Designing a nanobody against Sphingomonadaceae TonB

This site on TonB from Sphingomonadaceae mixes aliphatic side chains with charged and hydroxyl-bearing ones, across a helical surface and a neighboring strand. A binder has to cover the hydrophobic parts while giving partners to the polar groups it takes out of water.

The target sequence is: MKTILKISAVFSIMALTASPSFADDWLSNVKRTIASKQTYPRTAQMRGEEGTVKVKVYVSTSGKVEKAELIGSSGSNTLDKEAIALVSRVGSLPAPPAGTNSVVLPLTWKLL

The starting nanobody is: EVQLVESGGGLVQPGGSLTLSCAASGFTFSGDFMAWYRQAPGKKRELVAGITSNGIELYMDSVKGRFTISRDNAKNSVYLQMNSLRAEDTAVYYCATDDPAELDDVDVWGQGTLVTVSS

All structures and outcomes here are computed from predicted models of the interface, and none is measured. Numbering runs sequentially along each chain rather than by an antibody scheme.

At the start, the target's Lys81 forms salt bridges with the binder's Asp98 and Asp107 and a hydrogen bond with its Tyr37. The binder's Phe33, Leu47 and Leu58 pack around that lysine, while CDR2 also reaches the target's Ser88 and the strand.

F33Q, in CDR1, is predicted to destabilize the complex severely. Phe33 lies against the target's Lys81 and Ile84, and with glutamine the nanobody cannot be placed reliably. A flexible amide is probably a poor substitute for a broad nonpolar ring.

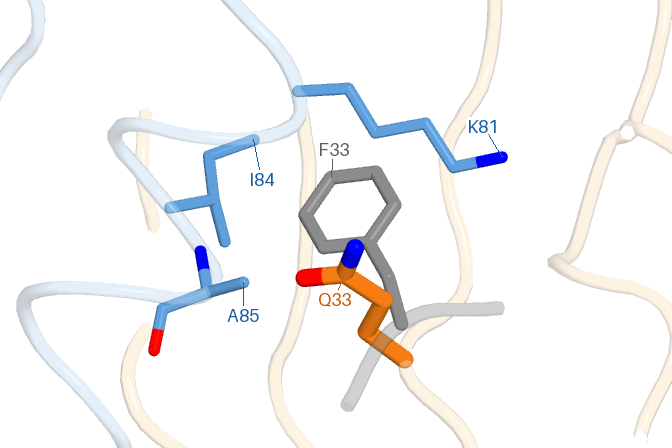
F33Q near target Lys81, Ile84 and Ala85, with the old side chain gray, the new one orange and target residues blue. Here and below, any dashes link polar atoms that lie close in one sampled model; some don't hold up in repeat predictions, and the text doesn't count them.

L58N, in CDR2, is computed to be strongly unfavorable. Leu58 spans the target's Leu70, Lys81 and Ile84, linking strand and helix. The asparagine design has no dependable pose, plausibly because a polar group is costly to bury there.

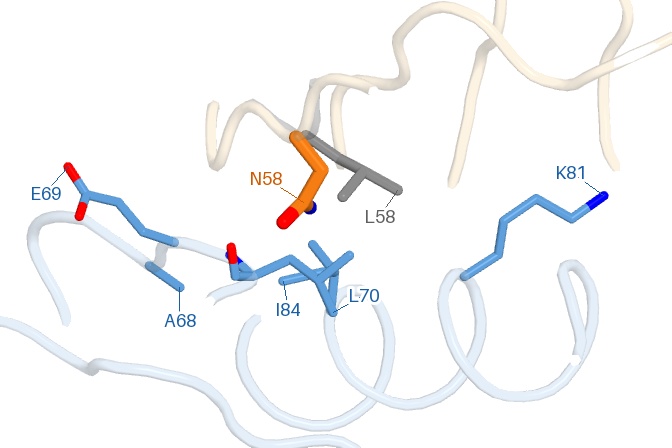
L58N, overlaid on the earlier pose, with target Leu70, Lys81 and Ile84.

For L58I+L103V, the prediction is a large destabilization. Leu58 is well packed beforehand, whereas Leu103 in CDR3 only grazes the target's Arg42. That puts suspicion on position 58, but the new pose is uncertain and the two mutations cannot be separated here.

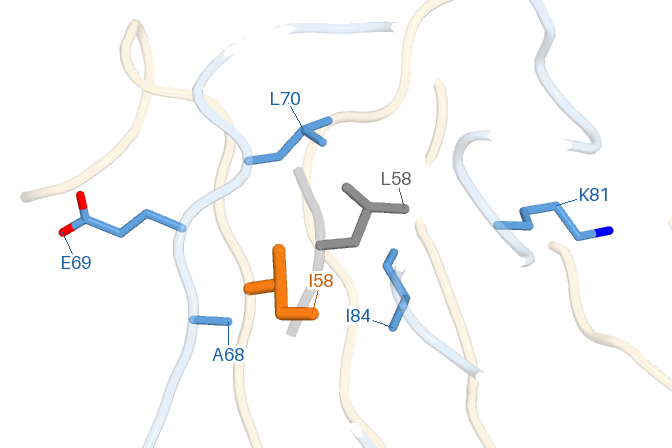
L58I beside target Leu70, Lys81 and Ile84.

The CDR3 pair L103V+D105L is computed to be unfavorable. Asp105 rests on the target's Thr43 and makes a backbone hydrogen bond to it, while Leu103 is peripheral. Leucine may suit the polar surroundings of position 105 poorly, though the model is too uncertain to show new contacts.

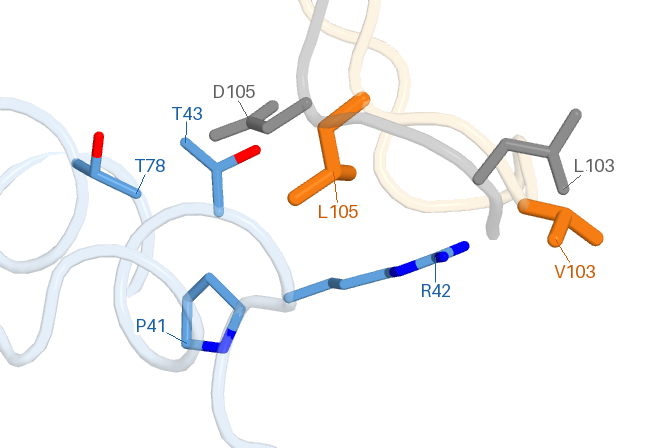
L103V+D105L, overlaid on the earlier pose, with target Arg42, Thr43 and Thr78.

D105E leaves predicted stability about the same. Glutamate keeps the charge and the packing against target Thr43 but loses the backbone hydrogen bond. The pose shifts, bringing the binder's Glu102 onto target Arg42 and its Asp104 onto target Thr78, which may compensate. The starting nanobody remains the current lead.

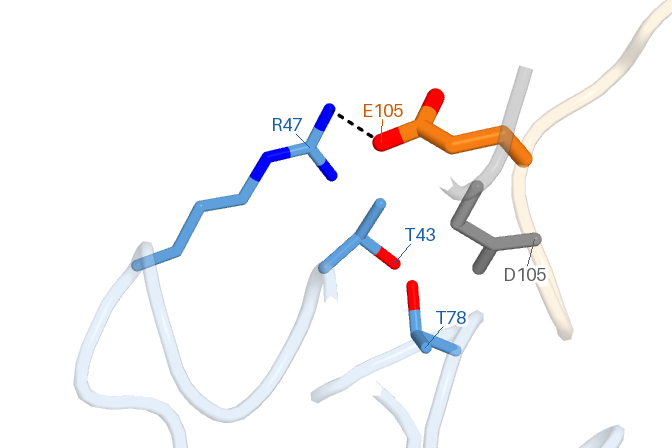
D105E with target Thr43, Arg47 and Thr78.

D98G+E102D, both in CDR3, is predicted to be strongly destabilizing, and yields no trustworthy pose. Glycine removes the carboxylate that pairs with the target's Lys81. That seems the likelier cause, since Glu102 only brushes target Arg42 and aspartate preserves its charge.

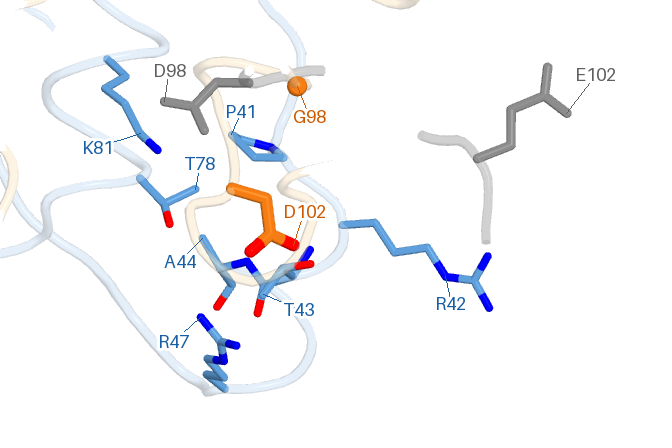
D98G+E102D, overlaid on the earlier pose, with target Arg42, Thr43 and Lys81.

On its own, D98Y is computed to be highly unfavorable. Tyrosine cannot reproduce the salt bridge to target Lys81, and its ring may crowd the other groups gathered around the lysine. The binding geometry is unresolved, so the crowding is only an inference.

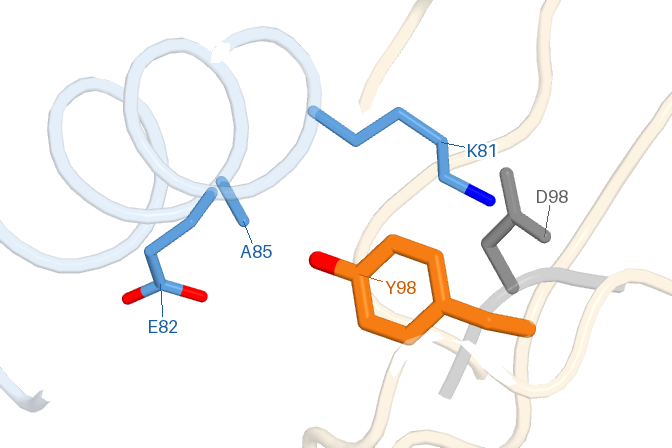
D98Y beside target Lys81, Glu82 and Ala85.

L103Q is predicted to stabilize the complex, and this design becomes the current lead. Leucine hardly reaches the target's Arg42 and glutamine has no persistent partner, so direct contacts do not explain the gain. A polar side chain may suit an exposed loop position and help CDR3 settle.

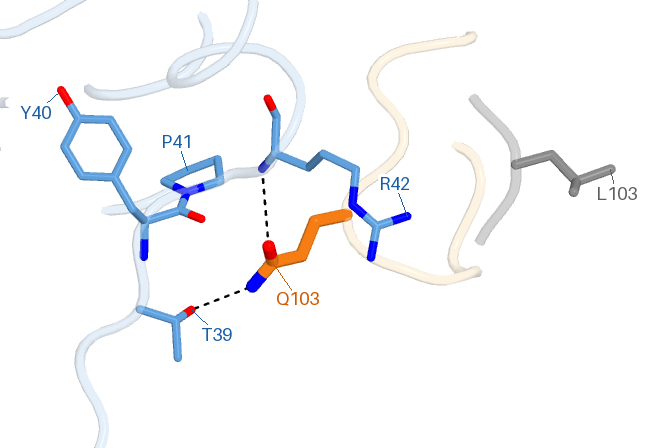
L103Q, with the old binder overlaid on the new pose, near target Tyr40, Pro41 and Arg42.

Adding L58I to that lead is computed to be very unfavorable. Leucine packs against target Leu70 and Ile84 here, and its isomer gives no convincing pose. Both are hydrophobic and equal in size, so shape probably matters: isoleucine branches closer to the backbone and fills space differently.

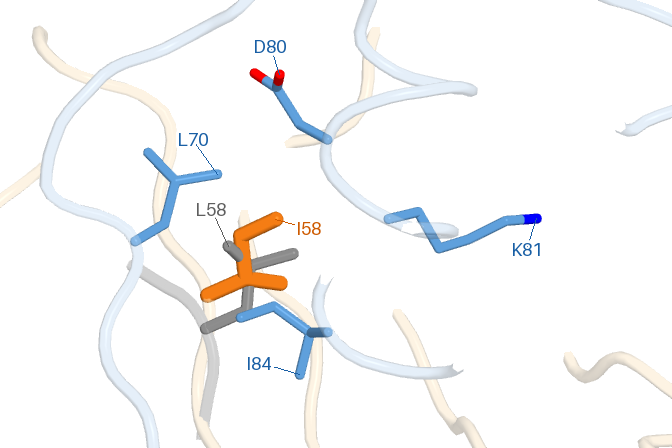
L58I among target Leu70, Asp80, Lys81 and Ile84.

G55N+D98S is predicted to destabilize the complex greatly. Gly55 in CDR2 has no lasting target contact, although glycine can allow turns that other residues strain, and Asp98 supplies a salt bridge to target Lys81. With the new pose undetermined, either mutation or their combination could be responsible.

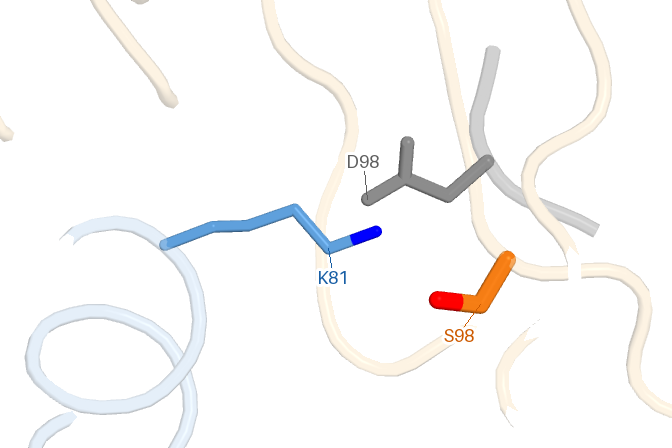
D98S beside target Lys81.

D105L alone is computed to be unfavorable. In the current lead, Asp105 forms salt bridges with the target's Arg47 and Lys81, hydrogen bonds to its Thr78 and rests on its Thr43. Leucine merely skims target Pro41 and Thr43, apparently giving up a polar network for very little packing.

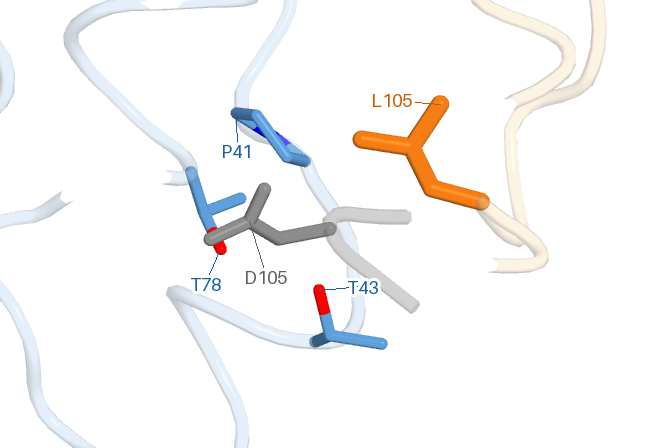
D105L, with the old binder overlaid on the new pose, near target Pro41, Thr43 and Thr78.

D98S+E102Q is computed to be favorable, and both mutations join L103Q in the current lead. Ser98 holds target Lys81 through a hydrogen bond in place of the salt bridge. Gln102 lightly touches target Pro41 and Arg42, where glutamate had no steady partner. The binder's Phe33 also gains packing on target Ala85, and its Thr52 on target Ile84. A charge at position 98 is thus dispensable in this setting, though neither mutation can take the credit alone.

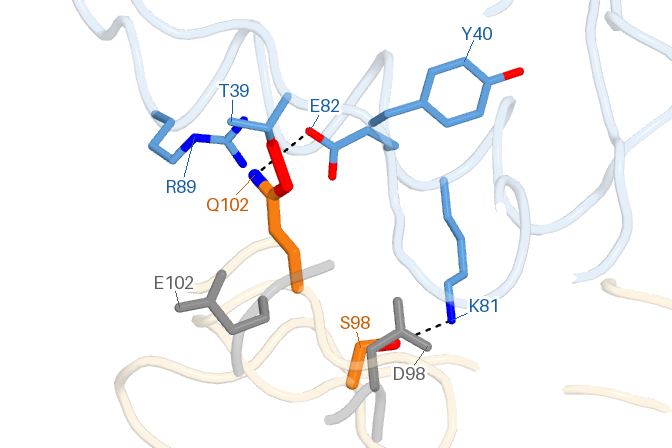
D98S+E102Q, with the old binder overlaid on the new pose, near target Tyr40, Lys81 and Glu82.

With G55N+L58I, the complex is predicted to be destabilized. Position 55 stays free of the target, while Ile58 keeps target Ile84 but trades Leu70 and Lys81 for Ala68. The pose shifts, and the binder's Thr52 loses its hold on target Ile84 and Ser88. New contacts from the binder's Tyr37 to target Asn77 and Lys81 apparently do not make up the difference.

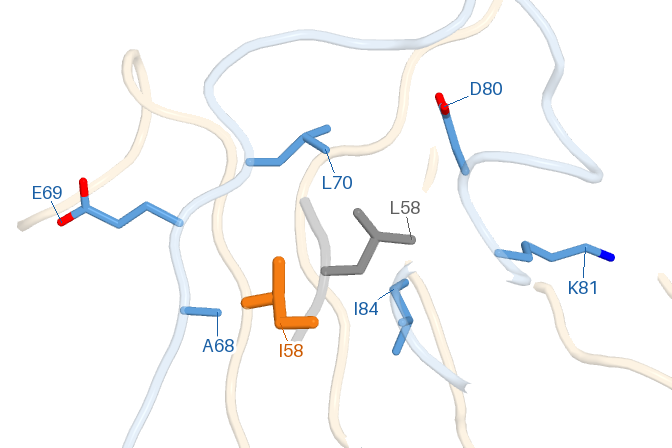
L58I with target Ala68, Leu70, Lys81 and Ile84.

L58I+Q103V is computed to be strongly unfavorable. It alters both the leucine seated on target Leu70, Lys81 and Ile84 and a glutamine that just reaches target Arg42. No reliable arrangement emerges to show which matters more.

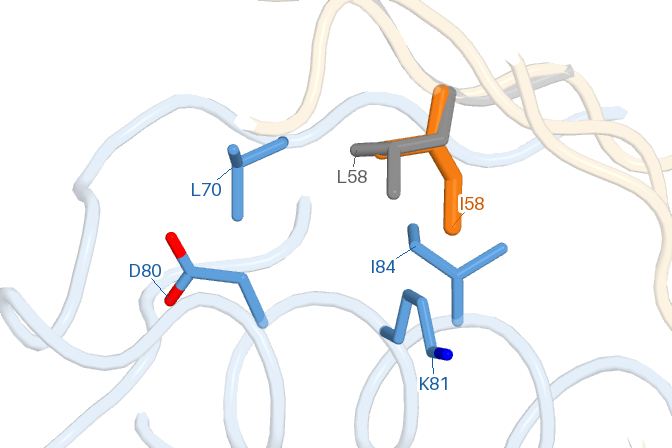
L58I, overlaid on the earlier pose, with target Leu70, Lys81 and Ile84.

By itself, Q103V is predicted to destabilize the complex substantially. Where glutamine grazes target Arg42, valine packs against target Lys81 and Glu82 and makes a backbone hydrogen bond to the lysine. Meanwhile the binder's Ser98 loses its bond to that lysine, and its Phe33 loses target Ala85. The new contacts seem to draw CDR3 into a less useful arrangement.

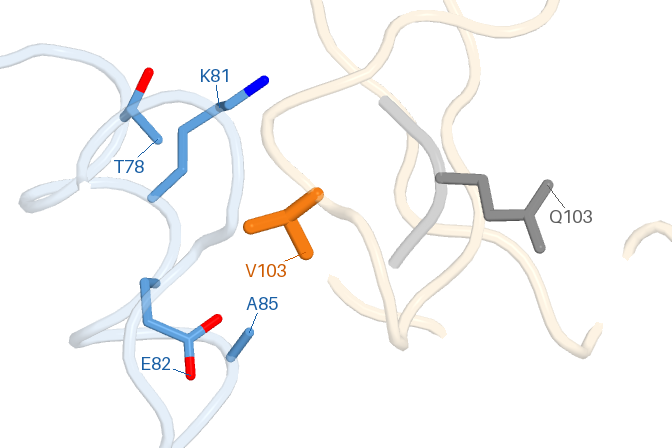
Q103V, with the old binder overlaid on the new pose, near target Thr78, Lys81 and Glu82.

L58I, now alone on the current lead, is computed to be highly unfavorable. Leucine's packing on target Leu70, Lys81 and Ile84 gives way to an ill-defined pose. The preference for leucine therefore survives the changes in CDR3.

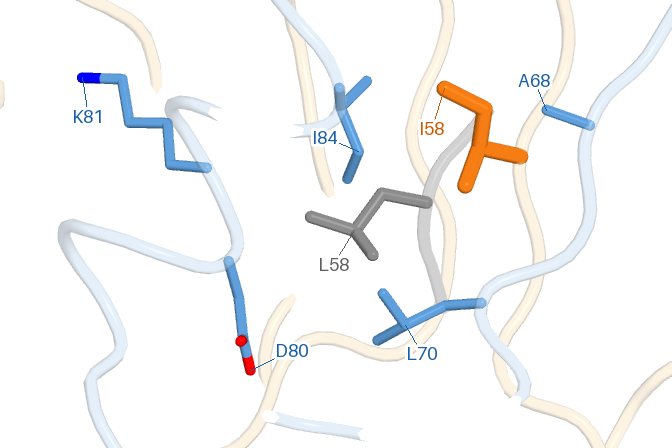
L58I near target Ala68, Leu70, Lys81 and Ile84.

P100L, in CDR3, is predicted to be sharply destabilizing. Proline has no regular target contact, whereas leucine lies on target Lys81 and Ala85. Contacts appear elsewhere, including a backbone hydrogen bond from binder Glu57 to target Ala68, but the binder's Phe33, Leu47 and Thr52 lose packing on target Ala85, Asn77 and Ile84, respectively. Proline may hold the loop in a shape that lets those residues seat.

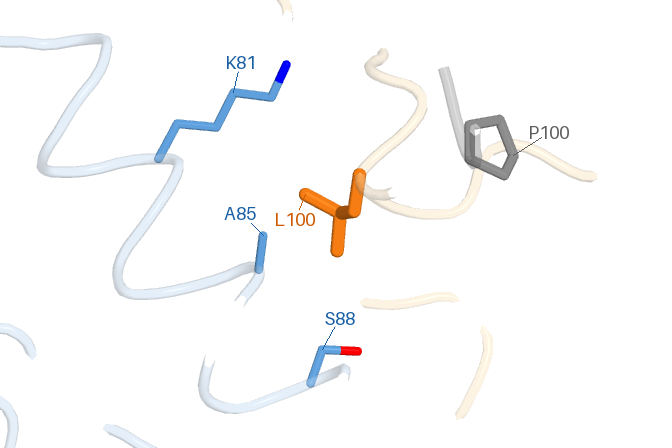
P100L, with the old binder overlaid on the new pose, near target Lys81, Ala85 and Ser88.

D104T, in the same loop, is predicted to stabilize the complex and is carried into the current lead. Aspartate makes only glancing contact with target Thr43, and threonine has no consistent partner. The contacts do not explain the gain, which might reflect loop conformation or reduced negative charge.

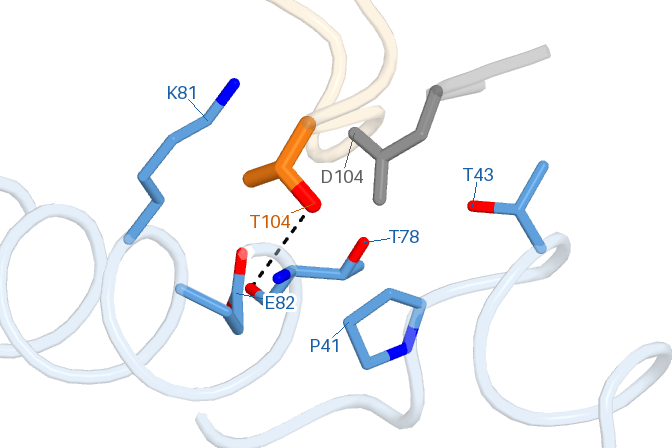
D104T with target Thr43, Thr78, Lys81 and Glu82.

A101R+T104D is computed to be roughly neutral, so the current lead stands. Neither alanine nor arginine at 101 engages the target steadily, the restored Asp104 brushes target Arg42, and the binder's Ile56 gains packing on target Lys67. Arginine may offset the returning negative charge, but it is not tested alone.

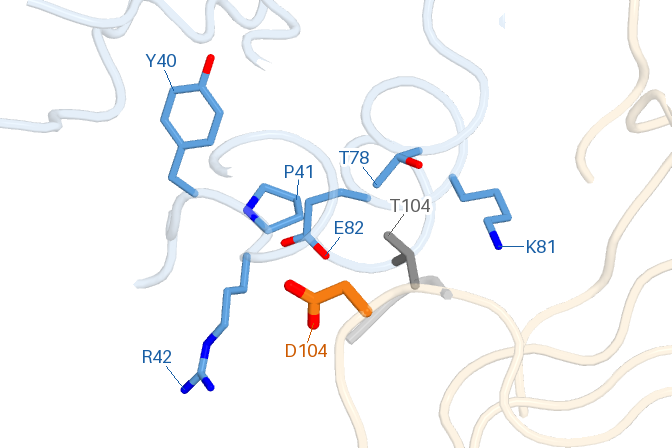
T104D near target Pro41, Arg42, Thr78 and Lys81.

The best design overall carries D98S+E102Q+L103Q+D104T. Its interface is modeled with confidence, and it is predicted to form a far more stable complex than the starting nanobody.

Its sequence is: EVQLVESGGGLVQPGGSLTLSCAASGFTFSGDFMAWYRQAPGKKRELVAGITSNGIELYMDSVKGRFTISRDNAKNSVYLQMNSLRAEDTAVYYCATSDPAQQTDVDVWGQGTLVTVSS

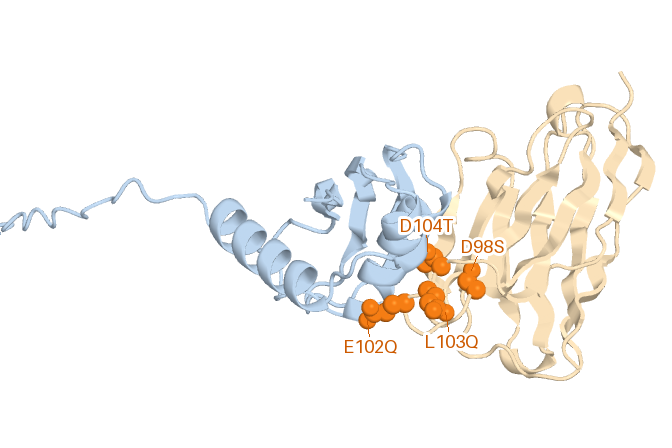
The final complex, with the target pale blue, the binder pale orange and side chains that differ from the start as orange spheres.

The predictions favor a binder that covers the target's Leu70, Ile84 and the aliphatic stem of Lys81 with well-fitted nonpolar side chains: phenylalanine at 33 and specifically leucine at 58, supported by the binder's Leu47, Ile56 and Met60. Around that core, the binder's Tyr37 and Ser98 hydrogen bond to target Lys81, its Thr52 and Asn54 to target Ser88, and its Lys64 to the backbone of target Leu70. Of these binder positions, only 33, 58 and 98 are probed by mutation.

In CDR3, the models favor a small polar residue at 98, proline at 100, neutral polar residues from 102 to 104 and an acidic residue at 105. They disfavor polar replacements at 33 or 58, isoleucine at 58, a bulky ring at 98, and aliphatic side chains at 103 or 105. They also argue against adding loop contacts that come at the expense of the existing packing and hydrogen bonds around the target's Lys81 and Ile84.